Recognition of a DUF1488 protein by a nanobody

The target was a DUF1488 domain-containing protein from Ferrimonas: MNQQILFNDQLSVNWPQQWIEFTAMVAGQRVGCFIALPTLAHLSDTDIGNEEQAIQAFERLRFDLEEEAETLIEEENFDAQGRIWLHHPAI

The starting binder was a nanobody (VHH): QLQLVESGGGLVQAGGSMRLSCAASGSIDGMLNGWHRQAPGKQRELVAAIMFGGKSYDDSVKGRFTISRDNTKNTVYLQMNSLKVEDTAVYYCARRDPPEPGDYEYWGQGTQVTVSS

This is the structural model for those sequences.
Amino acid sequence: MNQQILFNDQLSVNWPQQWIEFTAMVAGQRVGCFIALPTLAHLSDTDIGNEEQAIQAFERLRFDLEEEAETLIEEENFDAQGRIWLHHPAI
Amino acid sequence: QLQLVESGGGLVQAGGSMRLSCAASGSIDGMLNGWHRQAPGKQRELVAAIMFGGKSYDDSVKGRFTISRDNTKNTVYLQMNSLKVEDTAVYYCARRDPPEPGDYEYWGQGTQVTVSS
Repeated sequence: MNQQILFNDQLSVNWPQQWIEFTAMVAGQRVGCFIALPTLAHLSDTDIGNEEQAIQAFERLRFDLEEEAETLIEEENFDAQGRIWLHHPAI
Repeated sequence: QLQLVESGGGLVQAGGSMRLSCAASGSIDGMLNGWHRQAPGKQRELVAAIMFGGKSYDDSVKGRFTISRDNTKNTVYLQMNSLKVEDTAVYYCARRDPPEPGDYEYWGQGTQVTVSS
């Protein structure tokens, strides 16, 4: 039995801590998915100097990042707080 | 216990350059390292962050500051060029192990950078 994994369009940028969050719904529960902004800048080959640019960089890679998060969720690769971290996305 | 020690601060004329170093007592590989600054009467703000080969810079310093690291020396650097009086602040290095949501876990004591006109 495979659980439905759905992502919404909402993004939350934490500029001081240098990460962006996107949210998966897994069997009706919210799962926070995170990527560090320096990692996102590297993967997107763009500069990220503010929250708007972080969102733009994420949107360019959204499909790939959501697929990687889905893989990690299916592997049950959660941190101690039930969150997904994309340390080294394979994209 | 991990310690972070900043060095390289001091007095510099506007338009000048300065390099800050943050020596760690342990490995920096795979960590989210950052430089922050706090001017008198202001909130501490992000300057730059580095994780592996990726770097990000606040717009206020983009094009003038470069963050880098040397894993063999466990040291993170901040090269500051074209300095402005507005860059005057105490500069702190910080990091998280591993990178997770939340505040930075480790902070240095800070080094003063003063830019005179």

Residues are numbered sequentially along each chain, not by an antibody scheme, and belong to the binder unless identified as the target's. In the starting model, CDR2 and the nearby framework lay against target W15 and P38, both in helices, and target Q18, in a strand. Framework residues D59 and K62 met the target loop from D47 to N50. F52 of CDR2 rested on target H88 in another loop, while CDR3 reached target Q17, H87 and a patch that included W19 and W85.

All structures and binding outcomes here were predicted by computer, and none was measured. Each round made one substitution in the current lead, the best design up to that point.

The first round evaluated G30D, which was predicted neither to help nor to hurt binding. The glycine, in CDR1, had no steady contact with the target, and the aspartate only grazed target H88. The position seemed too peripheral for the added charge to matter, and the starting design remained the current lead.

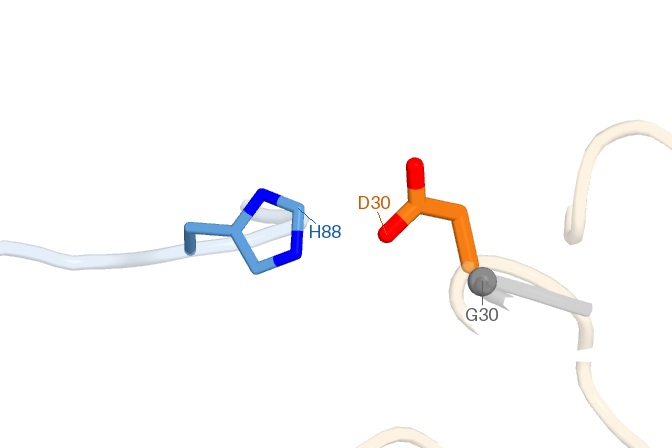
G30D beside target H88, with the old side chain gray, the new one orange and target residues blue. These views use one predicted model apiece and draw its polar contacts as dashes; the discussion ignores those that don't recur across predictions.

The S56R variant looked like a far worse binder than the current lead in the prediction. The CDR2 serine had hydrogen-bonded to target Q18 and rested against target P38, whereas the arginine variant could not be placed on the target with confidence. A long, charged side chain probably could not fit where the small hydroxyl had served, and serine was kept.

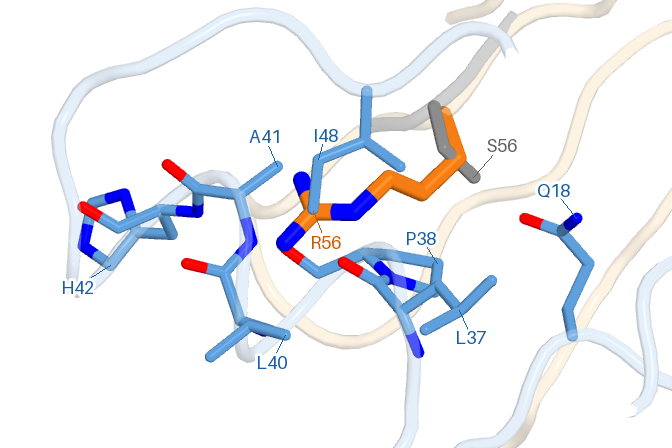
S56R laid onto the earlier design's pose, among target residues including Q18, L37, P38 and I48.

With Y104E in place, the binder was predicted to outbind the current lead by a wide margin. The CDR3 tyrosine had only brushed target P16, Q17 and Q18, and the glutamate found no lasting partner. Packing was also lost between D59 and target N50 and between P99 and target H87, so the contacts did not explain the gain. Removing a bulky, poorly engaged ring may have let the loop settle more favorably. Y104E was carried forward.

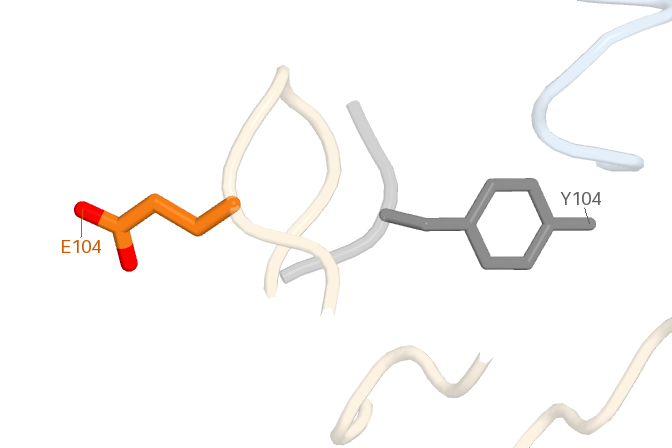
Y104E, with the old binder laid onto the new pose and no target residue close enough to draw.

As far as predicted binding went, G102Q was neutral. In the current lead, this CDR3 glycine lay at the fringe of target Q17. The glutamine instead made a glancing contact with target R83, and K62 gained a salt bridge to target D47. These changes brought no evident net advantage, and the substitution was set aside.

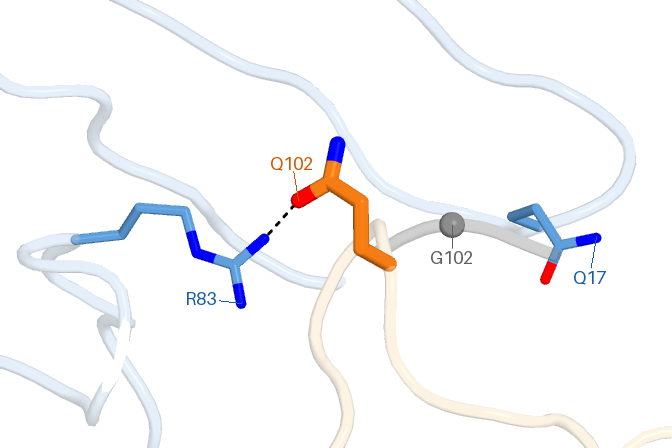
G102Q with target Q17 and R83.

The binder was next altered by E105D, and its modelled grip on the target was greatly loosened. The CDR3 glutamate had just reached target Q17, while aspartate, with the same charge but one methylene fewer, held no steady contact. Elsewhere, S56 lost its packing against target P38, and M51, Y57 and R96 gained contacts with target P38, I48 and Q17, respectively. Such scattered changes suggested that the shorter side chain had shifted the way the binder sat. E105 was retained.

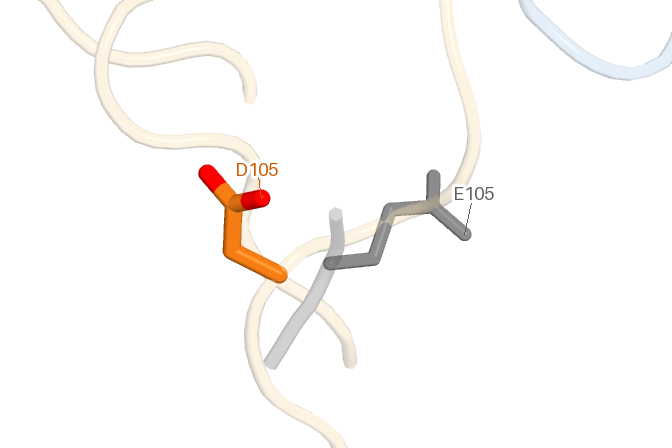
E105D, with the old binder laid onto the new pose and no target residue near enough to show.

Binding was evaluated for G102A, which made no appreciable difference to the prediction. Alanine skimmed target Q17 as glycine had, although P101 ceased to pack against target R83. Since glutamine had also been tolerated, this point in CDR3 apparently did not need the backbone freedom of glycine. The current lead stood.

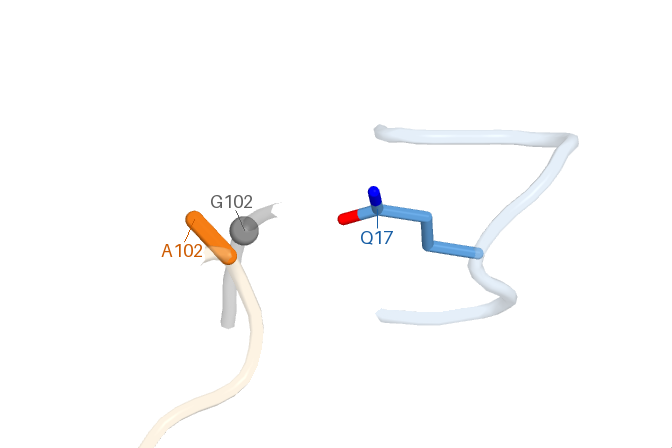
G102A beside target Q17.

The I50M variant was modelled as neither a better nor a worse binder than the current lead. At this CDR2 position, both isoleucine and methionine made only marginal contact with target P38, and a new hydrogen bond from R96 to the backbone of target Q17 brought no clear benefit. One hydrophobic side chain seemed able to replace another of similar size, and isoleucine stayed.

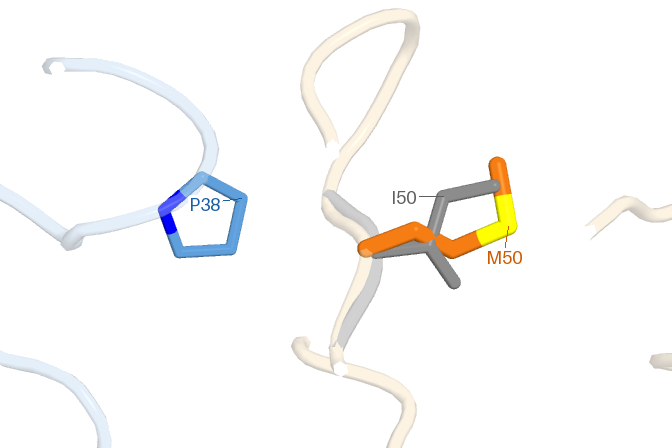
I50M beside target P38.

With M51Y in place, the binder was expected to outbind the current lead. The CDR2 methionine had lain loosely among target A36, P38, T39, W85 and H87. Tyrosine packed against target A36, P38 and H87 and also hydrogen-bonded to that histidine. A rigid ring with a polar tip plausibly suited this site, where small nonpolar side chains adjoin an imidazole. L32 lost its packing against target P38, as did F52 against target H88, but the variant became the current lead, now carrying both M51Y and Y104E.

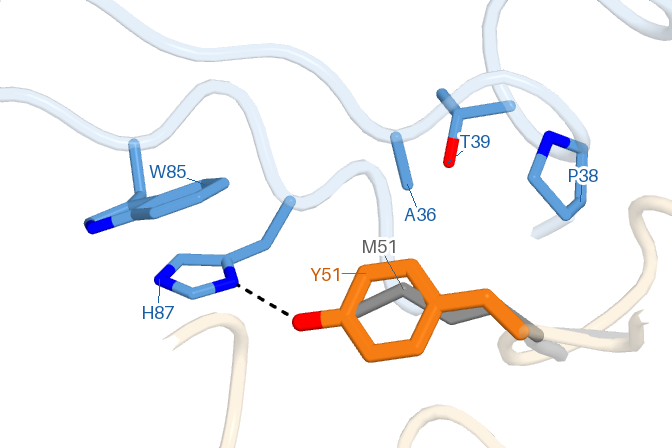
M51Y among target A36, P38, T39, W85 and H87.

For computed binding to the target, Y51F was detrimental. Phenylalanine preserved the packing against target A36, P38 and H87 but, lacking the hydroxyl, lost the hydrogen bond to the histidine. The comparison pointed to that bond as part of the value of tyrosine, although E100 also came close to the like charge of target D79, which may have added to the cost. Tyrosine was kept.

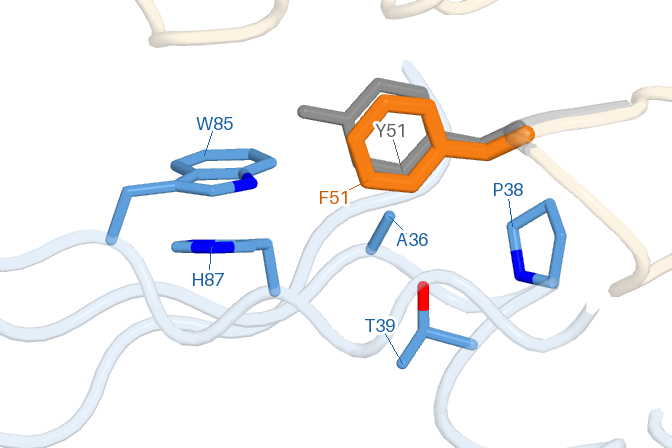
Y51F among target A36, P38, T39, W85 and H87.

The next round introduced I50T, which left the predicted grip about as it was. Threonine, like isoleucine, lay only at the edge of target P38. A smaller and more polar side chain was thus acceptable, probably because the position contributed little to the interface directly. The current lead was unchanged.

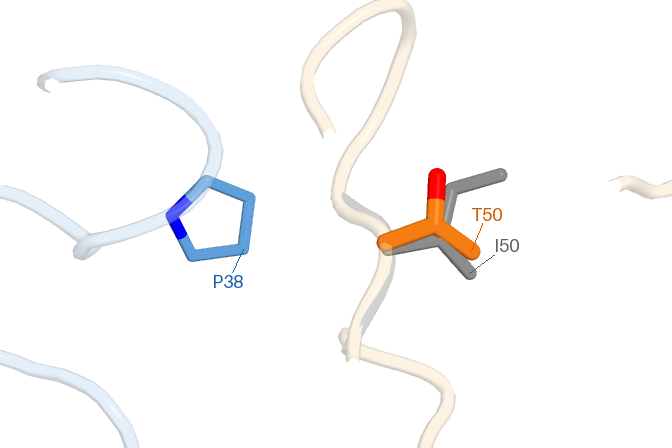
I50T beside target P38.

When binding was computed for S56I, the substitution hurt it. Isoleucine kept the contact with target P38 and also packed against target W15, Q18, L37 and I48, but it could not make the serine's hydrogen bond to target Q18. Packing was lost between Y51 and target H87 and between D58 and target W15. Together with the arginine result, this suggested a site suited to a small polar group, where broader hydrophobic contact was a poor exchange. Serine remained.

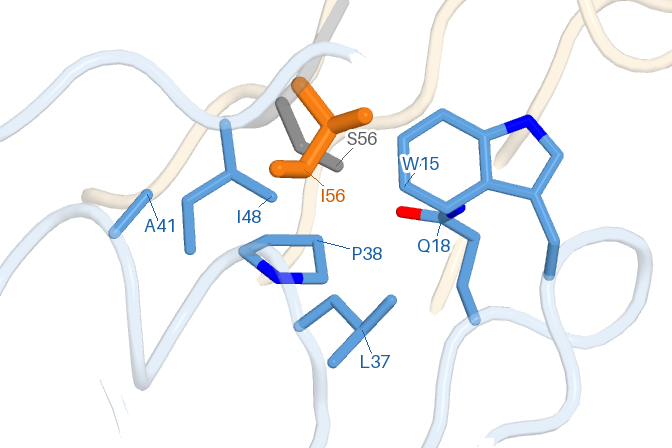
S56I among target W15, Q18, L37, P38, A41 and I48.

In the model, the F52D variant looked like a worse binder than the current lead. The CDR2 phenylalanine had been lying against target P89, whereas aspartate packed against target H88 and hydrogen-bonded to it. Aromatic rings often pair well with proline, and the new polar contact apparently did not replace that surface. E100 also approached target D79 again. The substitution was dropped.

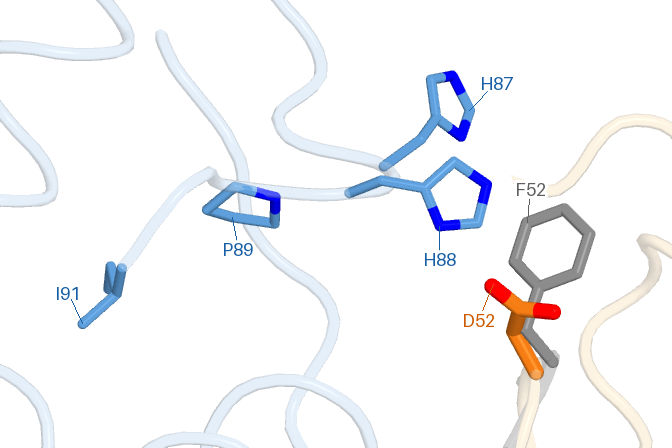
F52D beside target H87, H88, P89 and I91.

With F52V in place, the binder was predicted to underperform the current lead. Valine also met target H88 instead of target P89, while D58 lost its packing against target W15 and E100 neared target D79. As both a charged and a nonpolar replacement had fallen short, the reach or flat face of the ring seemed to matter beyond simple hydrophobicity. F52 was retained.

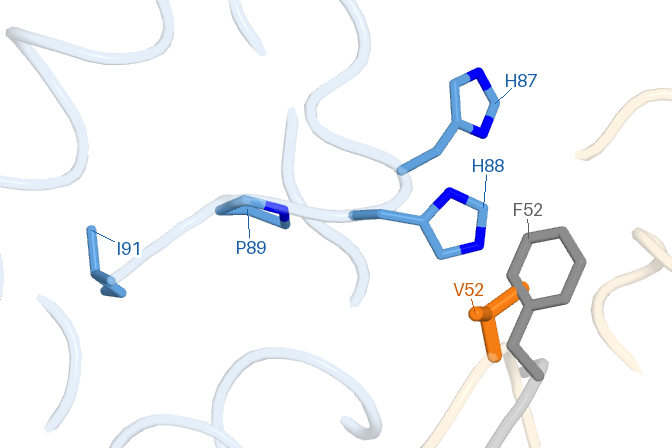
F52V beside target H87, H88, P89 and I91.

In terms of predicted binding, Y51L was detrimental. Leucine only brushed target A36, P38 and T39, and gave up both the packing and the hydrogen bond that tyrosine had made with target H87. Methionine, phenylalanine and leucine had now all ranked below tyrosine, consistent with a site that used both ring and hydroxyl. Y51 stayed in the current lead.

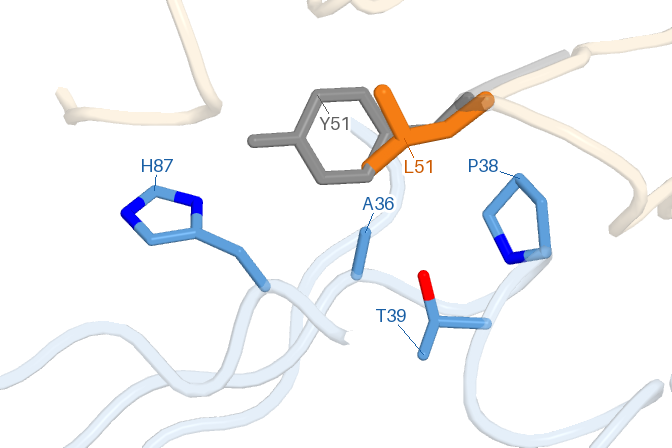
Y51L among target A36, P38, T39 and H87.

The binder was then altered by P99D, and its computed hold on the target stayed much the same. The CDR3 proline had packed against target H87, and aspartate hydrogen-bonded to the same residue. Histidine can take part in either kind of interaction, and here the exchange appeared roughly even. Proline was kept.

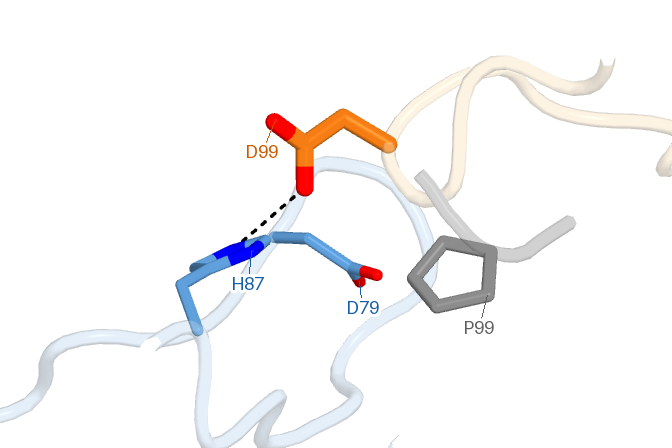
P99D near target D79 and H87, with the old binder laid onto the new pose.

Binding was evaluated for G54F, which was predicted to hurt it severely. The CDR2 glycine had sat just within reach of target P38, T39, H42 and I91. Phenylalanine pressed against target P38, T39, H42 and H88, while F52 moved from target P89 to target H88. Despite its added contacts, the ring may have crowded this close approach to the target helix or disturbed a loop shape that depended on glycine. The substitution was rejected.

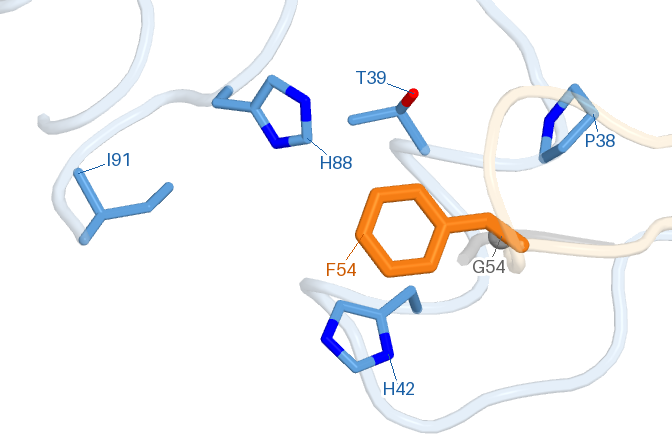
G54F among target P38, T39, H42, H88 and I91.

The I50W variant was modelled as a far worse binder than the current lead. Tryptophan only grazed target P38, just as isoleucine had, so direct contact did not account for the loss. However, F52 again left target P89 for target H88, and E100 drew near target D79. Given that methionine and threonine had been tolerated, the much larger indole may have distorted CDR2. Isoleucine was retained.

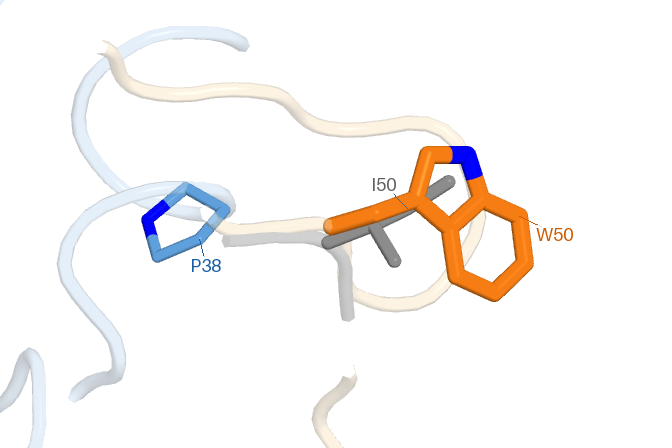
I50W beside target P38.

With K55T in place, the binder was expected to underperform the current lead. Lysine and threonine made the same faint contacts from CDR2 to target P38 and A41. Elsewhere, D58 lost its packing against target W15, and R96 gained a hydrogen bond to the backbone of target Q17. These changes offered no clear explanation, and lysine was kept.

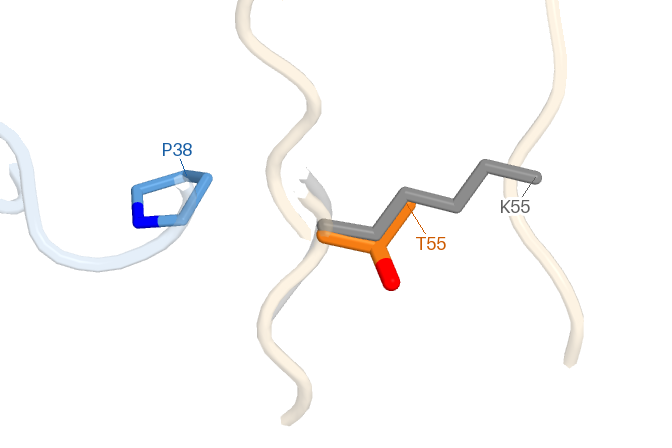
K55T beside target P38.

The best design of the series carried M51Y and Y104E. Its interface was modelled with confidence, and it was predicted to bind far better than the starting design.

Its sequence was: QLQLVESGGGLVQAGGSMRLSCAASGSIDGMLNGWHRQAPGKQRELVAAIYFGGKSYDDSVKGRFTISRDNTKNTVYLQMNSLKVEDTAVYYCARRDPPEPGDEEYWGQGTQVTVSS

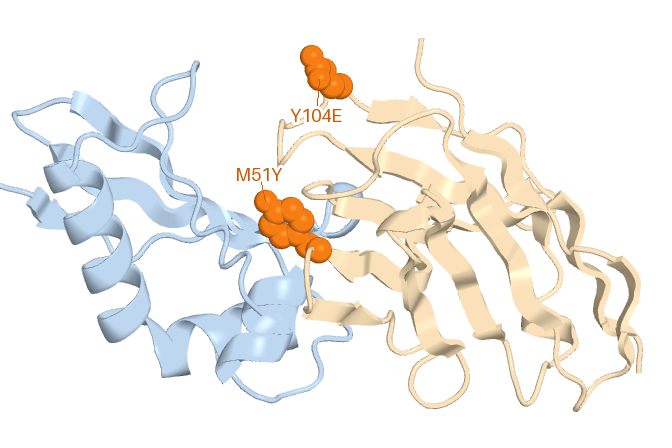
The final complex, with the target pale blue, the binder pale orange and the side chains that differ from the start as orange spheres.

Overall, the predictions favored an interface centered on CDR2. They preferred tyrosine at position 51, with its ring against target A36 and P38 and a hydrogen bond to target H87, an aromatic ring at 52 against target P89, and a small hydroxyl side chain at 56 to bond with target Q18. Around this center, L46, A49 and D58 covered target W15 and Q18, D59 and K62 met the target loop from D47 to N50, and R96 and P101 lay against target Q17 and W19, although none of these supporting positions was varied. Glutamate was favored over tyrosine at 104 and over aspartate at 105, and lysine over threonine at 55, despite little direct contact. Positions 30, 99 and 102 accepted the substitutions tried, and position 50 accepted side chains of modest size.

The predictions argued against bulk at positions 50, 54 and 56, against removing the ring at 51 or 52, and against giving up the hydroxyl at 51. Several weaker variants also brought E100 near the like charge of target D79, a possible liability that no round isolated. In these models, side chains matched to the local space and polarity fared better than those that simply touched more of the target.